# Fitting an antibody Fv to a STAS domain

The starting design is an antibody Fv, a VH chain paired with a VL chain, and the model cannot place it reliably on its target, a STAS domain-containing protein from Undibacterium. Every structure and binding change here is computed, and none is measured.

Target sequence: MSMQAANDLNVNSATAILQSGLVAIAAGSTDFDMSRYTVVDSVAVTVMLAWQRAAVAAGKTATFRGVQDNLRSLIALYGVTDLLALEDQERH

Starting design: VH: QVQLVQSGAEVKKPGSSVKVSCKASGGTFLNLAISWVRQAPGQGLEWMGRIIPIVGRANYAQKFQGRVTITADESTSTAYMELSSLRSEDTAVYYCASTDLFRAKNSLALDIWGQGTMVTVSS VL: DIQMTQSPSSLSASVGDRVTITCRASQGINNYLAWYQQKPGKAPKLLIYDLDKLETGVPSRFSGSGSGTDFTFTISSLQPEDIATYYCQQLFSPLPTFGGGTKVEIK

Structure prediction before any mutation:
Amino acid sequence: MSMQAANDLNVNSATAILQSGLVAIAAGSTDFDMSRYTVVDSVAVTVMLAWQRAAVAAGKTATFRGVQDNLRSLIALYGVTDLLALEDQERH
Amino acid sequence: QVQLVQSGAEVKKPGSSVKVSCKASGGTFLNLAISWVRQAPGQGLEWMGRIIPIVGRANYAQKFQGRVTITADESTSTAYMELSSLRSEDTAVYYCASTDLFRAKNSLALDIWGQGTMVTVSS
Amino acid sequence: DIQMTQSPSSLSASVGDRVTITCRASQGINNYLAWYQQKPGKAPKLLIYDLDKLETGVPSRFSGSGSGTDFTFTISSLQPEDIATYYCQQLFSPLPTFGGGTKVEIK
């Protein structure tokens, strides 16, 4: 069991994760659950930008839910917060 | 390793525009952020703006908002910086610099720099 | 914009001296700080990123430290090839800014 054994979205896992998201976008699915990615580096932002580019090319917008604070901080540093439809982590 | 090669020196008159090119080679262009930094003679470094080519997003320093346009041509792996309404105080060396977005770090520090392009604005 | 105040503006030191350069940010910038070296007539070169991480190929005599708003760059033993101007840069905001630079010369 473990469809996602690692909580990593980093340089080692990014290619496979990127490709799976691109397949999902091509099939019409543009809602991404980011809550499992607790070990991230700047490559996570790169993957999200690539997904957004692909979604826009398909006439859609990628949405991202469960983005944790460390990843939100990285997105802000890139100056691309407004390009990524980030949903709140918490709905209390 | 990525290399950045810039277009040659230019002499311009006040009120005109300049467009400097920055060609990337030896890497994957869409994995880069490209920044532009200028340095007037005898002065420090001044960040002007950045483009992230994979999404076409440019961000500009407030000082240059409205005068600078930064673009990227994915097909030629080339970024451009155009500065309009030139004044004598725009005389500077203009550098492009890249950040490898597939490298593990927490910021957009400028990994690789072009050789610089001297732009002289004189009447 | 976040202002970076770098000091001193210039210094002279002997080969083998410990050299210290400081930058102060106008607000907290966490670890989002880089240091660059620019030798006369050359483009800048990244030395240190993410506060204290050495870029590949950078000699270990270079180091960075600090926290909050106060940051320090150190050359543990100055070498002749270290004649350059050094710049800090904050990368905390999407609009990064440089310090004013510190020119380092050999006595």

Numbering is sequential along each chain and follows no antibody scheme. Each step mutates the incumbent, the best design so far, and is compared with it.

## Step 1: VH R50F

VH R50, in CDR-H2, has no contacts we can trust. What happens when its positive charge gives way to an aromatic ring?

Prediction: The mutation is computed to be unfavorable. The pose stays uncertain, so no contact explains why, and arginine remains.

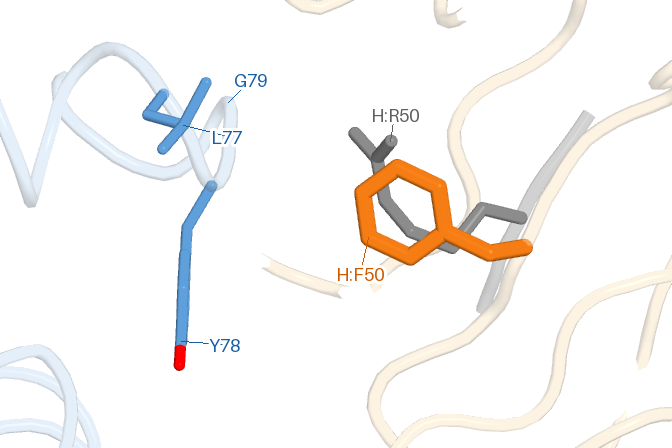
VH R50F near target L77, Y78 and G79, with the old side chain gray, the new one orange and target residues blue. Dashes in these pictures mark polar contacts in a single prediction; the text counts only contacts that most of the models share.

## Step 2: VH N59G

VH N59, also in CDR-H2, likewise has no established partner. Does removing its side chain matter?

Prediction: The variant ranks about the same, and its placement is still unsettled. The starting design remains the incumbent.

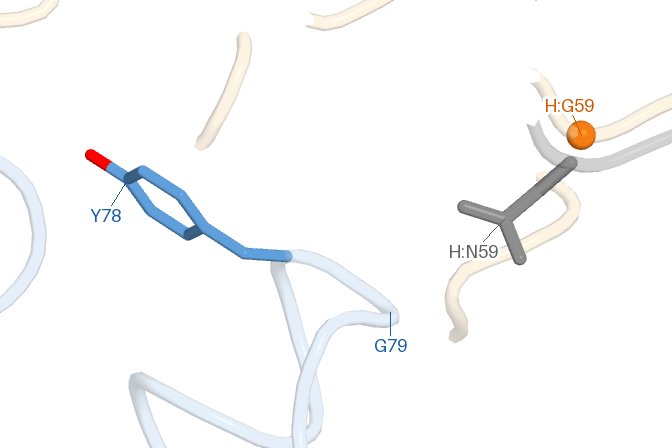
VH N59G near target Y78 and G79.

## Step 3: VH L108D

VH L108 is a hydrophobic CDR-H3 residue whose contacts are so far unknown. How does a negative charge fare here?

Prediction: It comes out behind, and leucine stays. Aspartate is costly to bury, but without a dependable pose that reason is only a guess.

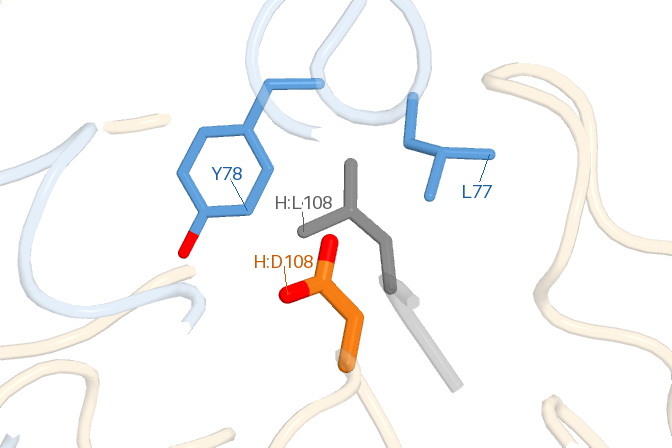
VH L108D near target L77 and Y78.

## Step 4: VH L30Y

VH L30, in CDR-H1, cannot yet be assigned a partner either. What does the larger, more polar tyrosine do?

Prediction: The variant is expected to be a weaker binder and is dropped. Its position on the target is too uncertain to suggest a cause.

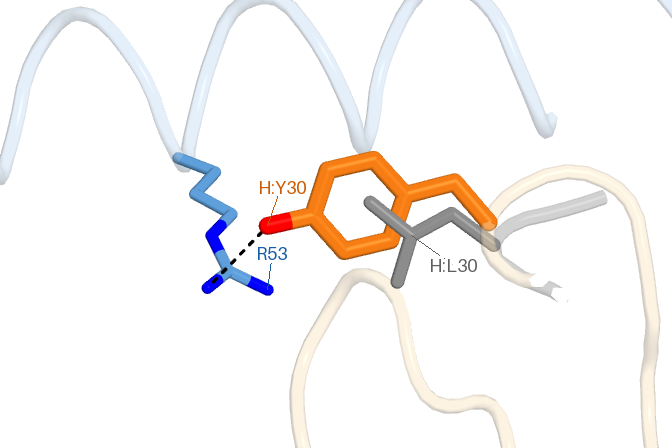
VH L30Y near target R53.

## Step 5: VH I54L

VH I54 lies in CDR-H2, again without reliable contacts. Leucine has the same atoms but branches one carbon farther from the backbone. What follows from that change of shape?

Prediction: The design ranks far better and becomes the incumbent. A defined pose appears, with VH L54 resting against target L49, A50 and R53 and hydrogen bonding to R53 through its backbone. Leucine plausibly fits this helical surface in a way that isoleucine, bulky close to the main chain, cannot.

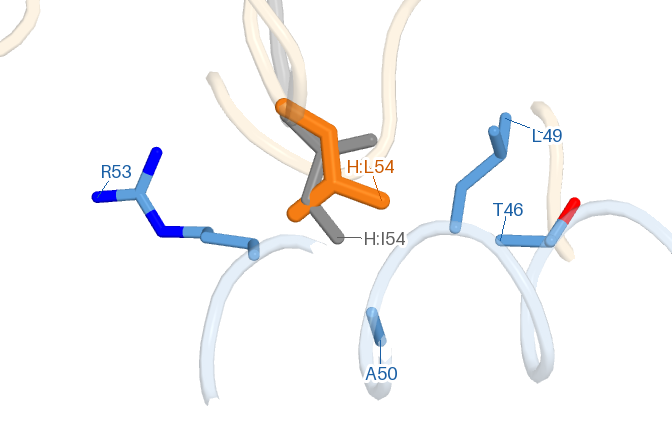
VH I54L with target T46, L49, A50 and R53.

## Step 6: VH F102M + VL N31K + VL E55Q

VH F102, in CDR-H3, lies against target V43 and T46. VL N31 in CDR-L1 and VL E55 in CDR-L2 make no lasting target contact. What comes of trading the ring for methionine while making VL more positive?

Prediction: The set is computed to be roughly neutral, and the incumbent stays. VH M102 covers the same residues, while VL K31 and Q55 remain unengaged. A flexible hydrophobic side chain may serve at VH 102, though offsetting effects could be hidden.

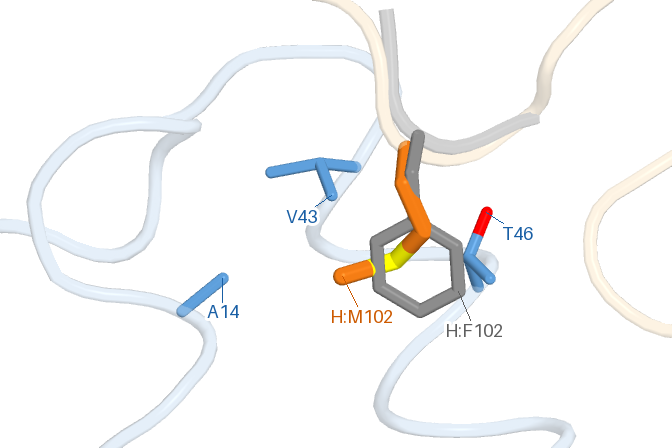
VH F102M with target A14, V43 and T46.

## Step 7: VH N59Y + VL F92L + VL P94L

VH N59 grazes target Y78 and G79. In CDR-L3, VL F92 brushes target L77 and VL P94 sits against target G79. How does the design respond to a tyrosine and two leucines at these sites?

Prediction: The combination comes out behind and is set aside. VH Y59 has no persistent contact, and the VL leucines only reproduce the old ones. Losing proline's rigidity might matter, but no single mutation can be blamed.

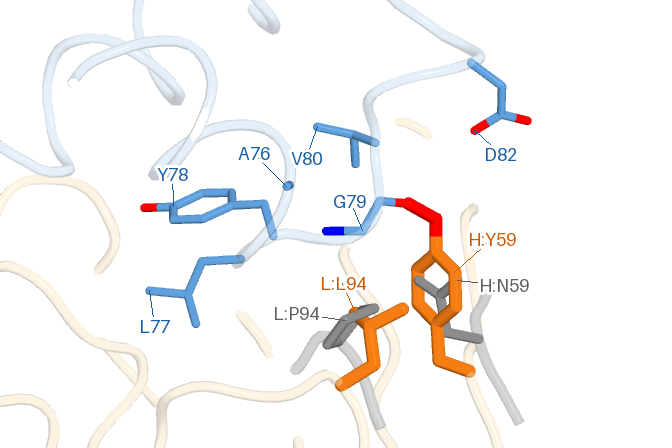
VL P94L and VH N59Y near target L77, Y78, G79 and V80.

## Step 8: VH L54W + VH L101Q + VH F102H

VH L54 meets target L49, A50 and R53. In CDR-H3, VH L101 contacts target T46 and Y78, with a backbone hydrogen bond to T46, and VH F102 covers target V43 and T46. What if the first grows and the other two become polar?

Prediction: A much weaker binder is expected, so the incumbent holds. The model can no longer settle on a pose. Crowding at VH 54 and lost hydrophobic contact in CDR-H3 are both plausible, and this step cannot separate them.

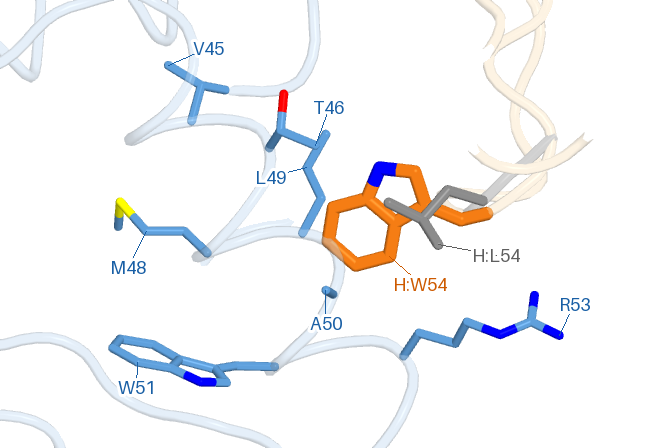
VH L54W, laid onto the earlier design's pose, with target T46, L49, A50 and R53.

## Step 9: VH A104S + VH N106G + VH S107G

In CDR-H3, VH A104 touches target V11, VH N106 skims target D41, S42 and L77, and VH S107 has no regular partner. What is the effect of adding one hydroxyl and removing two side chains?

Prediction: This variant comes out ahead and is the new incumbent. VH S104 lies against target D41 and hydrogen bonds to it, while VH G106 and G107 lightly touch target S42 and L77, respectively. VH F102 gains target L18, although VH K105 loses its backbone hydrogen bond to target S42. The glycines may let the loop resettle with serine facing the carboxylate, but the credit belongs to the set.

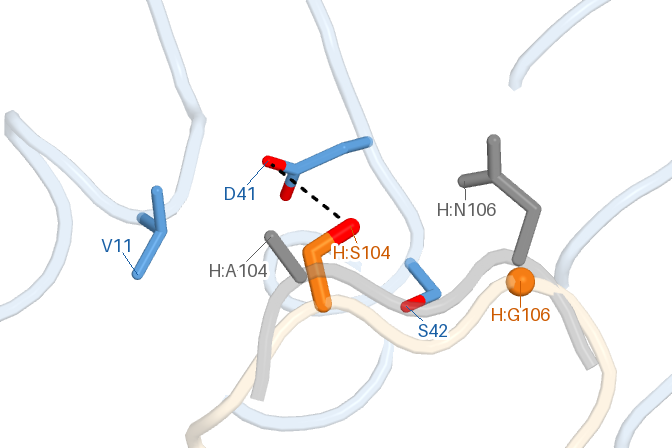
VH A104S and VH N106G with target V11, D41 and S42.

## Step 10: VL F92W

VL F92 makes only glancing contact with target L77. What does a larger ring change?

Prediction: The ranking is essentially unchanged, and phenylalanine stays. VL W92 reaches L77 just as faintly, so the added surface seems to go unused. The hydrogen bond from VH S104 to target D41 also disappears.

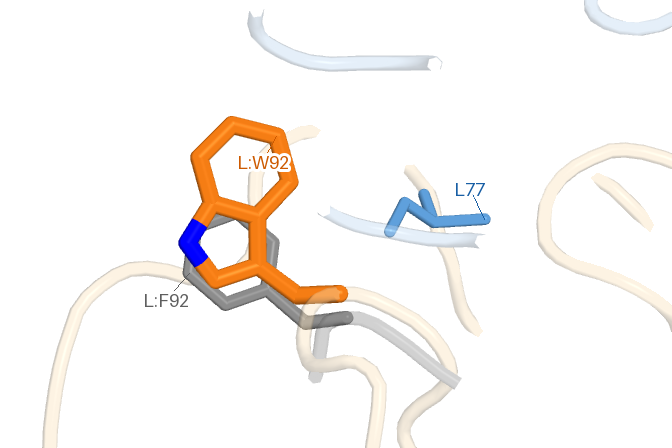
VL F92W beside target L77.

## Step 11: VH V55D + VH G106F + VH G107D

VH V55, in CDR-H2, nestles against target L49 and L83. VH G106 and G107 just reach target S42 and L77. How do two aspartates and a phenylalanine fare in their places?

Prediction: They are computed to be strongly unfavorable and are discarded. The binder's placement becomes unreliable. A charge facing two leucines is probably costly, and replacing the glycines may strain CDR-H3, though neither effect is isolated.

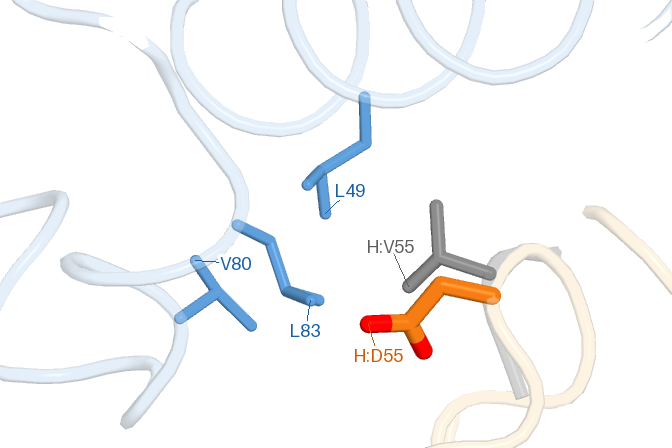
VH V55D, laid onto the earlier design's pose, with target L49, V80 and L83.

## Step 12: VH L54P + VL Y32P + VL F92N

VH L54 contacts target L49, A50 and R53, using both side chain and backbone. VL Y32, in CDR-L1, leans on target L77, which VL F92 also brushes. What do two prolines and an asparagine do here?

Prediction: The variant falls far behind, leaving the incumbent in place. No trustworthy pose remains. Proline restricts the backbone and cannot supply the surface of leucine or tyrosine, so either proline could be responsible, and the asparagine's share is unknown.

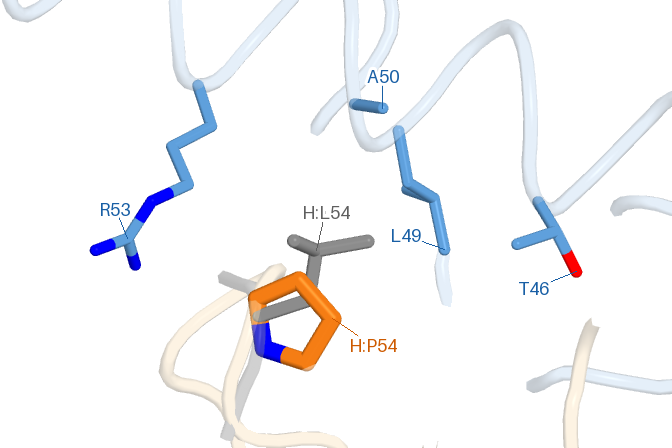
VH L54P, laid onto the earlier design's pose, with target T46, L49, A50 and R53.

## Step 13: VH L101T

VH L101 presses on target T46 and Y78 and hydrogen bonds to T46 through its backbone. How does the smaller, hydroxyl-bearing threonine compare?

Prediction: Threonine ranks worse, so leucine is kept. VH T101 retains the backbone bond and the Y78 contact, but trades packing against T46 for an added hydrogen bond to it. VH F102 and L108 also pick up target A14 and L77, respectively. These gains apparently do not repay the loss of leucine's hydrophobic bulk.

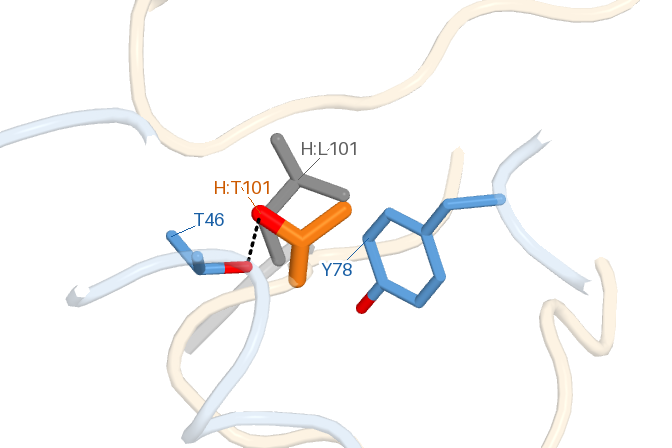
VH L101T with target T46 and Y78.

## Step 14: VH G107F + VL Y32F + VL P94E

VH G107 grazes target L77, VL Y32 rests on it, and VL P94 skims target A76, L77 and G79. What results from adding a ring, removing a hydroxyl and introducing a charge?

Prediction: The variant is expected to be a far weaker binder and is not kept. VH F107 now contacts target S42, L74 and L77, VL F32 keeps L77, and VL E94 meets target G79. VH S104 loses its hydrogen bond to target D41. The new ring may displace CDR-H3, or the glutamate may lack a suitable partner. In either case, added contact does not ensure a better prediction.

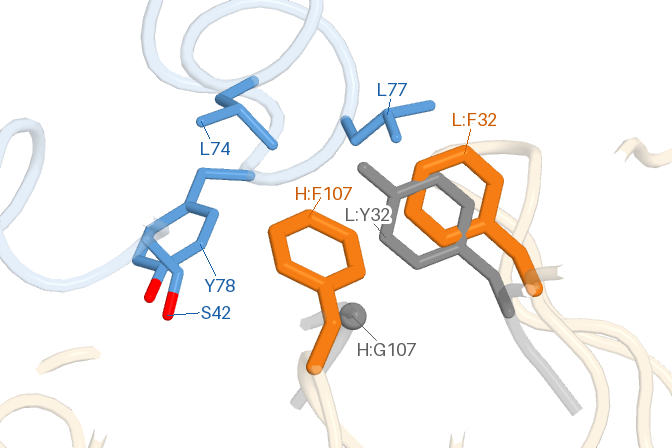
VH G107F and VL Y32F with target S42, L74, L77 and Y78.

## Step 15: VL F92G

VL F92 still has only its marginal contact with target L77. What happens with no side chain at all?

Prediction: The mutation is computed to be favorable, giving a new incumbent. VL G92 keeps the same faint touch, so the contacts do not explain the gain. Glycine may allow a CDR-L3 conformation that neither phenylalanine nor tryptophan readily adopts.

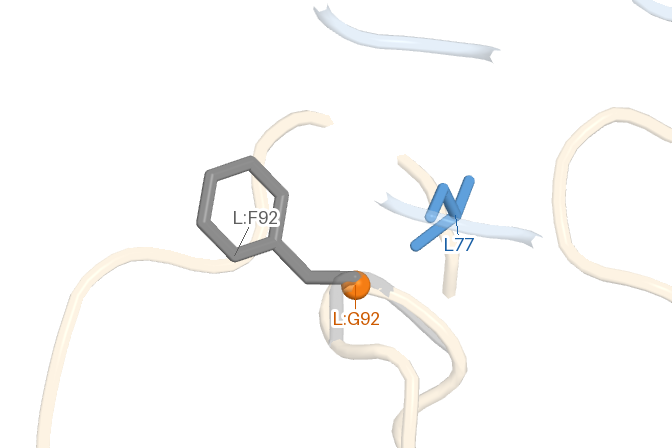
VL F92G beside target L77.

## Step 16: VH L54F

VH L54 continues to sit against target L49, A50 and R53, with its backbone hydrogen bond to R53. How does a flat hydrophobic ring compare with leucine?

Prediction: Phenylalanine ranks far worse, and leucine stays. VH F54 keeps all those contacts, and VL Y32 even gains target L74, so the list of partners does not account for the drop. Taken with the isoleucine result, this suggests a site that demands a particular shape as well as hydrophobicity.

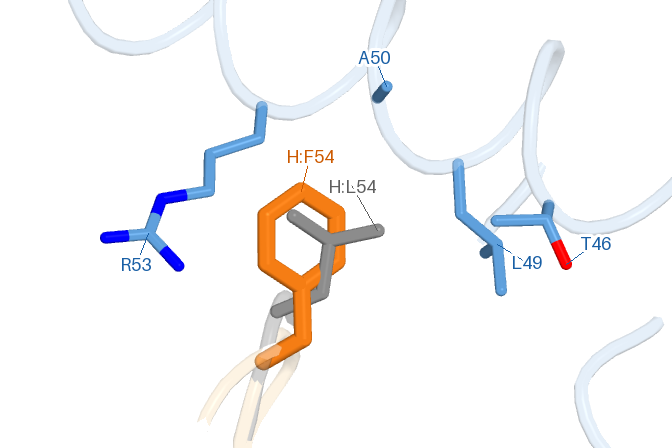
VH L54F with target T46, L49, A50 and R53.

## What this target wants from a binder

The best design overall carries VH I54L + VH A104S + VH N106G + VH S107G + VL F92G. It ranks far better than the start, and its predicted interface is confident.

Final design: VH: QVQLVQSGAEVKKPGSSVKVSCKASGGTFLNLAISWVRQAPGQGLEWMGRIIPLVGRANYAQKFQGRVTITADESTSTAYMELSSLRSEDTAVYYCASTDLFRSKGGLALDIWGQGTMVTVSS VL: DIQMTQSPSSLSASVGDRVTITCRASQGINNYLAWYQQKPGKAPKLLIYDLDKLETGVPSRFSGSGSGTDFTFTISSLQPEDIATYYCQQLGSPLPTFGGGTKVEIK

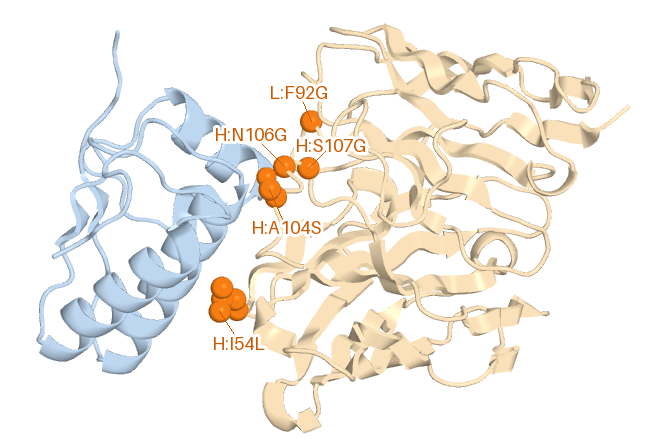
The whole final complex, with the target pale blue, the binder pale orange and side chains that differ from the start as orange spheres.

The predictions favor hydrophobic side chains of the right shape against the target's helices. The clearest case is leucine at VH 54, on target L49, A50 and R53. Beside it, VH V55 covers target L49 and L83. In CDR-H3, leucine is preferred to threonine at VH 101, against target T46 and Y78, while VH F102 covers target L18 and T46. VH I52 and L108 also lie against target Y78, and VL Y32 against target L77.

Polar contacts complete the modelled interface. VH R50 hydrogen bonds to the backbone of target Y78. VH R57 bonds to the backbone of target G79 and forms a salt bridge with target D82. Framework residue VH E74 pairs with target R53, which VH L30 also touches. VH R57 and E74 are never mutated, so their importance is inferred from the structure alone.

Small residues are favored in the third loops: serine at VH 104, facing target D41, together with glycines at VH 106 and 107, and separately glycine at VL 92.

The predictions argue against isoleucine or phenylalanine at VH 54, threonine at VH 101 and, in the unsettled starting design, VH R50F, VH L108D and VH L30Y. Combinations that put tryptophan or proline at VH 54, aspartate at VH 55, or bulk or charge in place of the CDR-H3 glycines are also best avoided, although the individual culprits remain uncertain.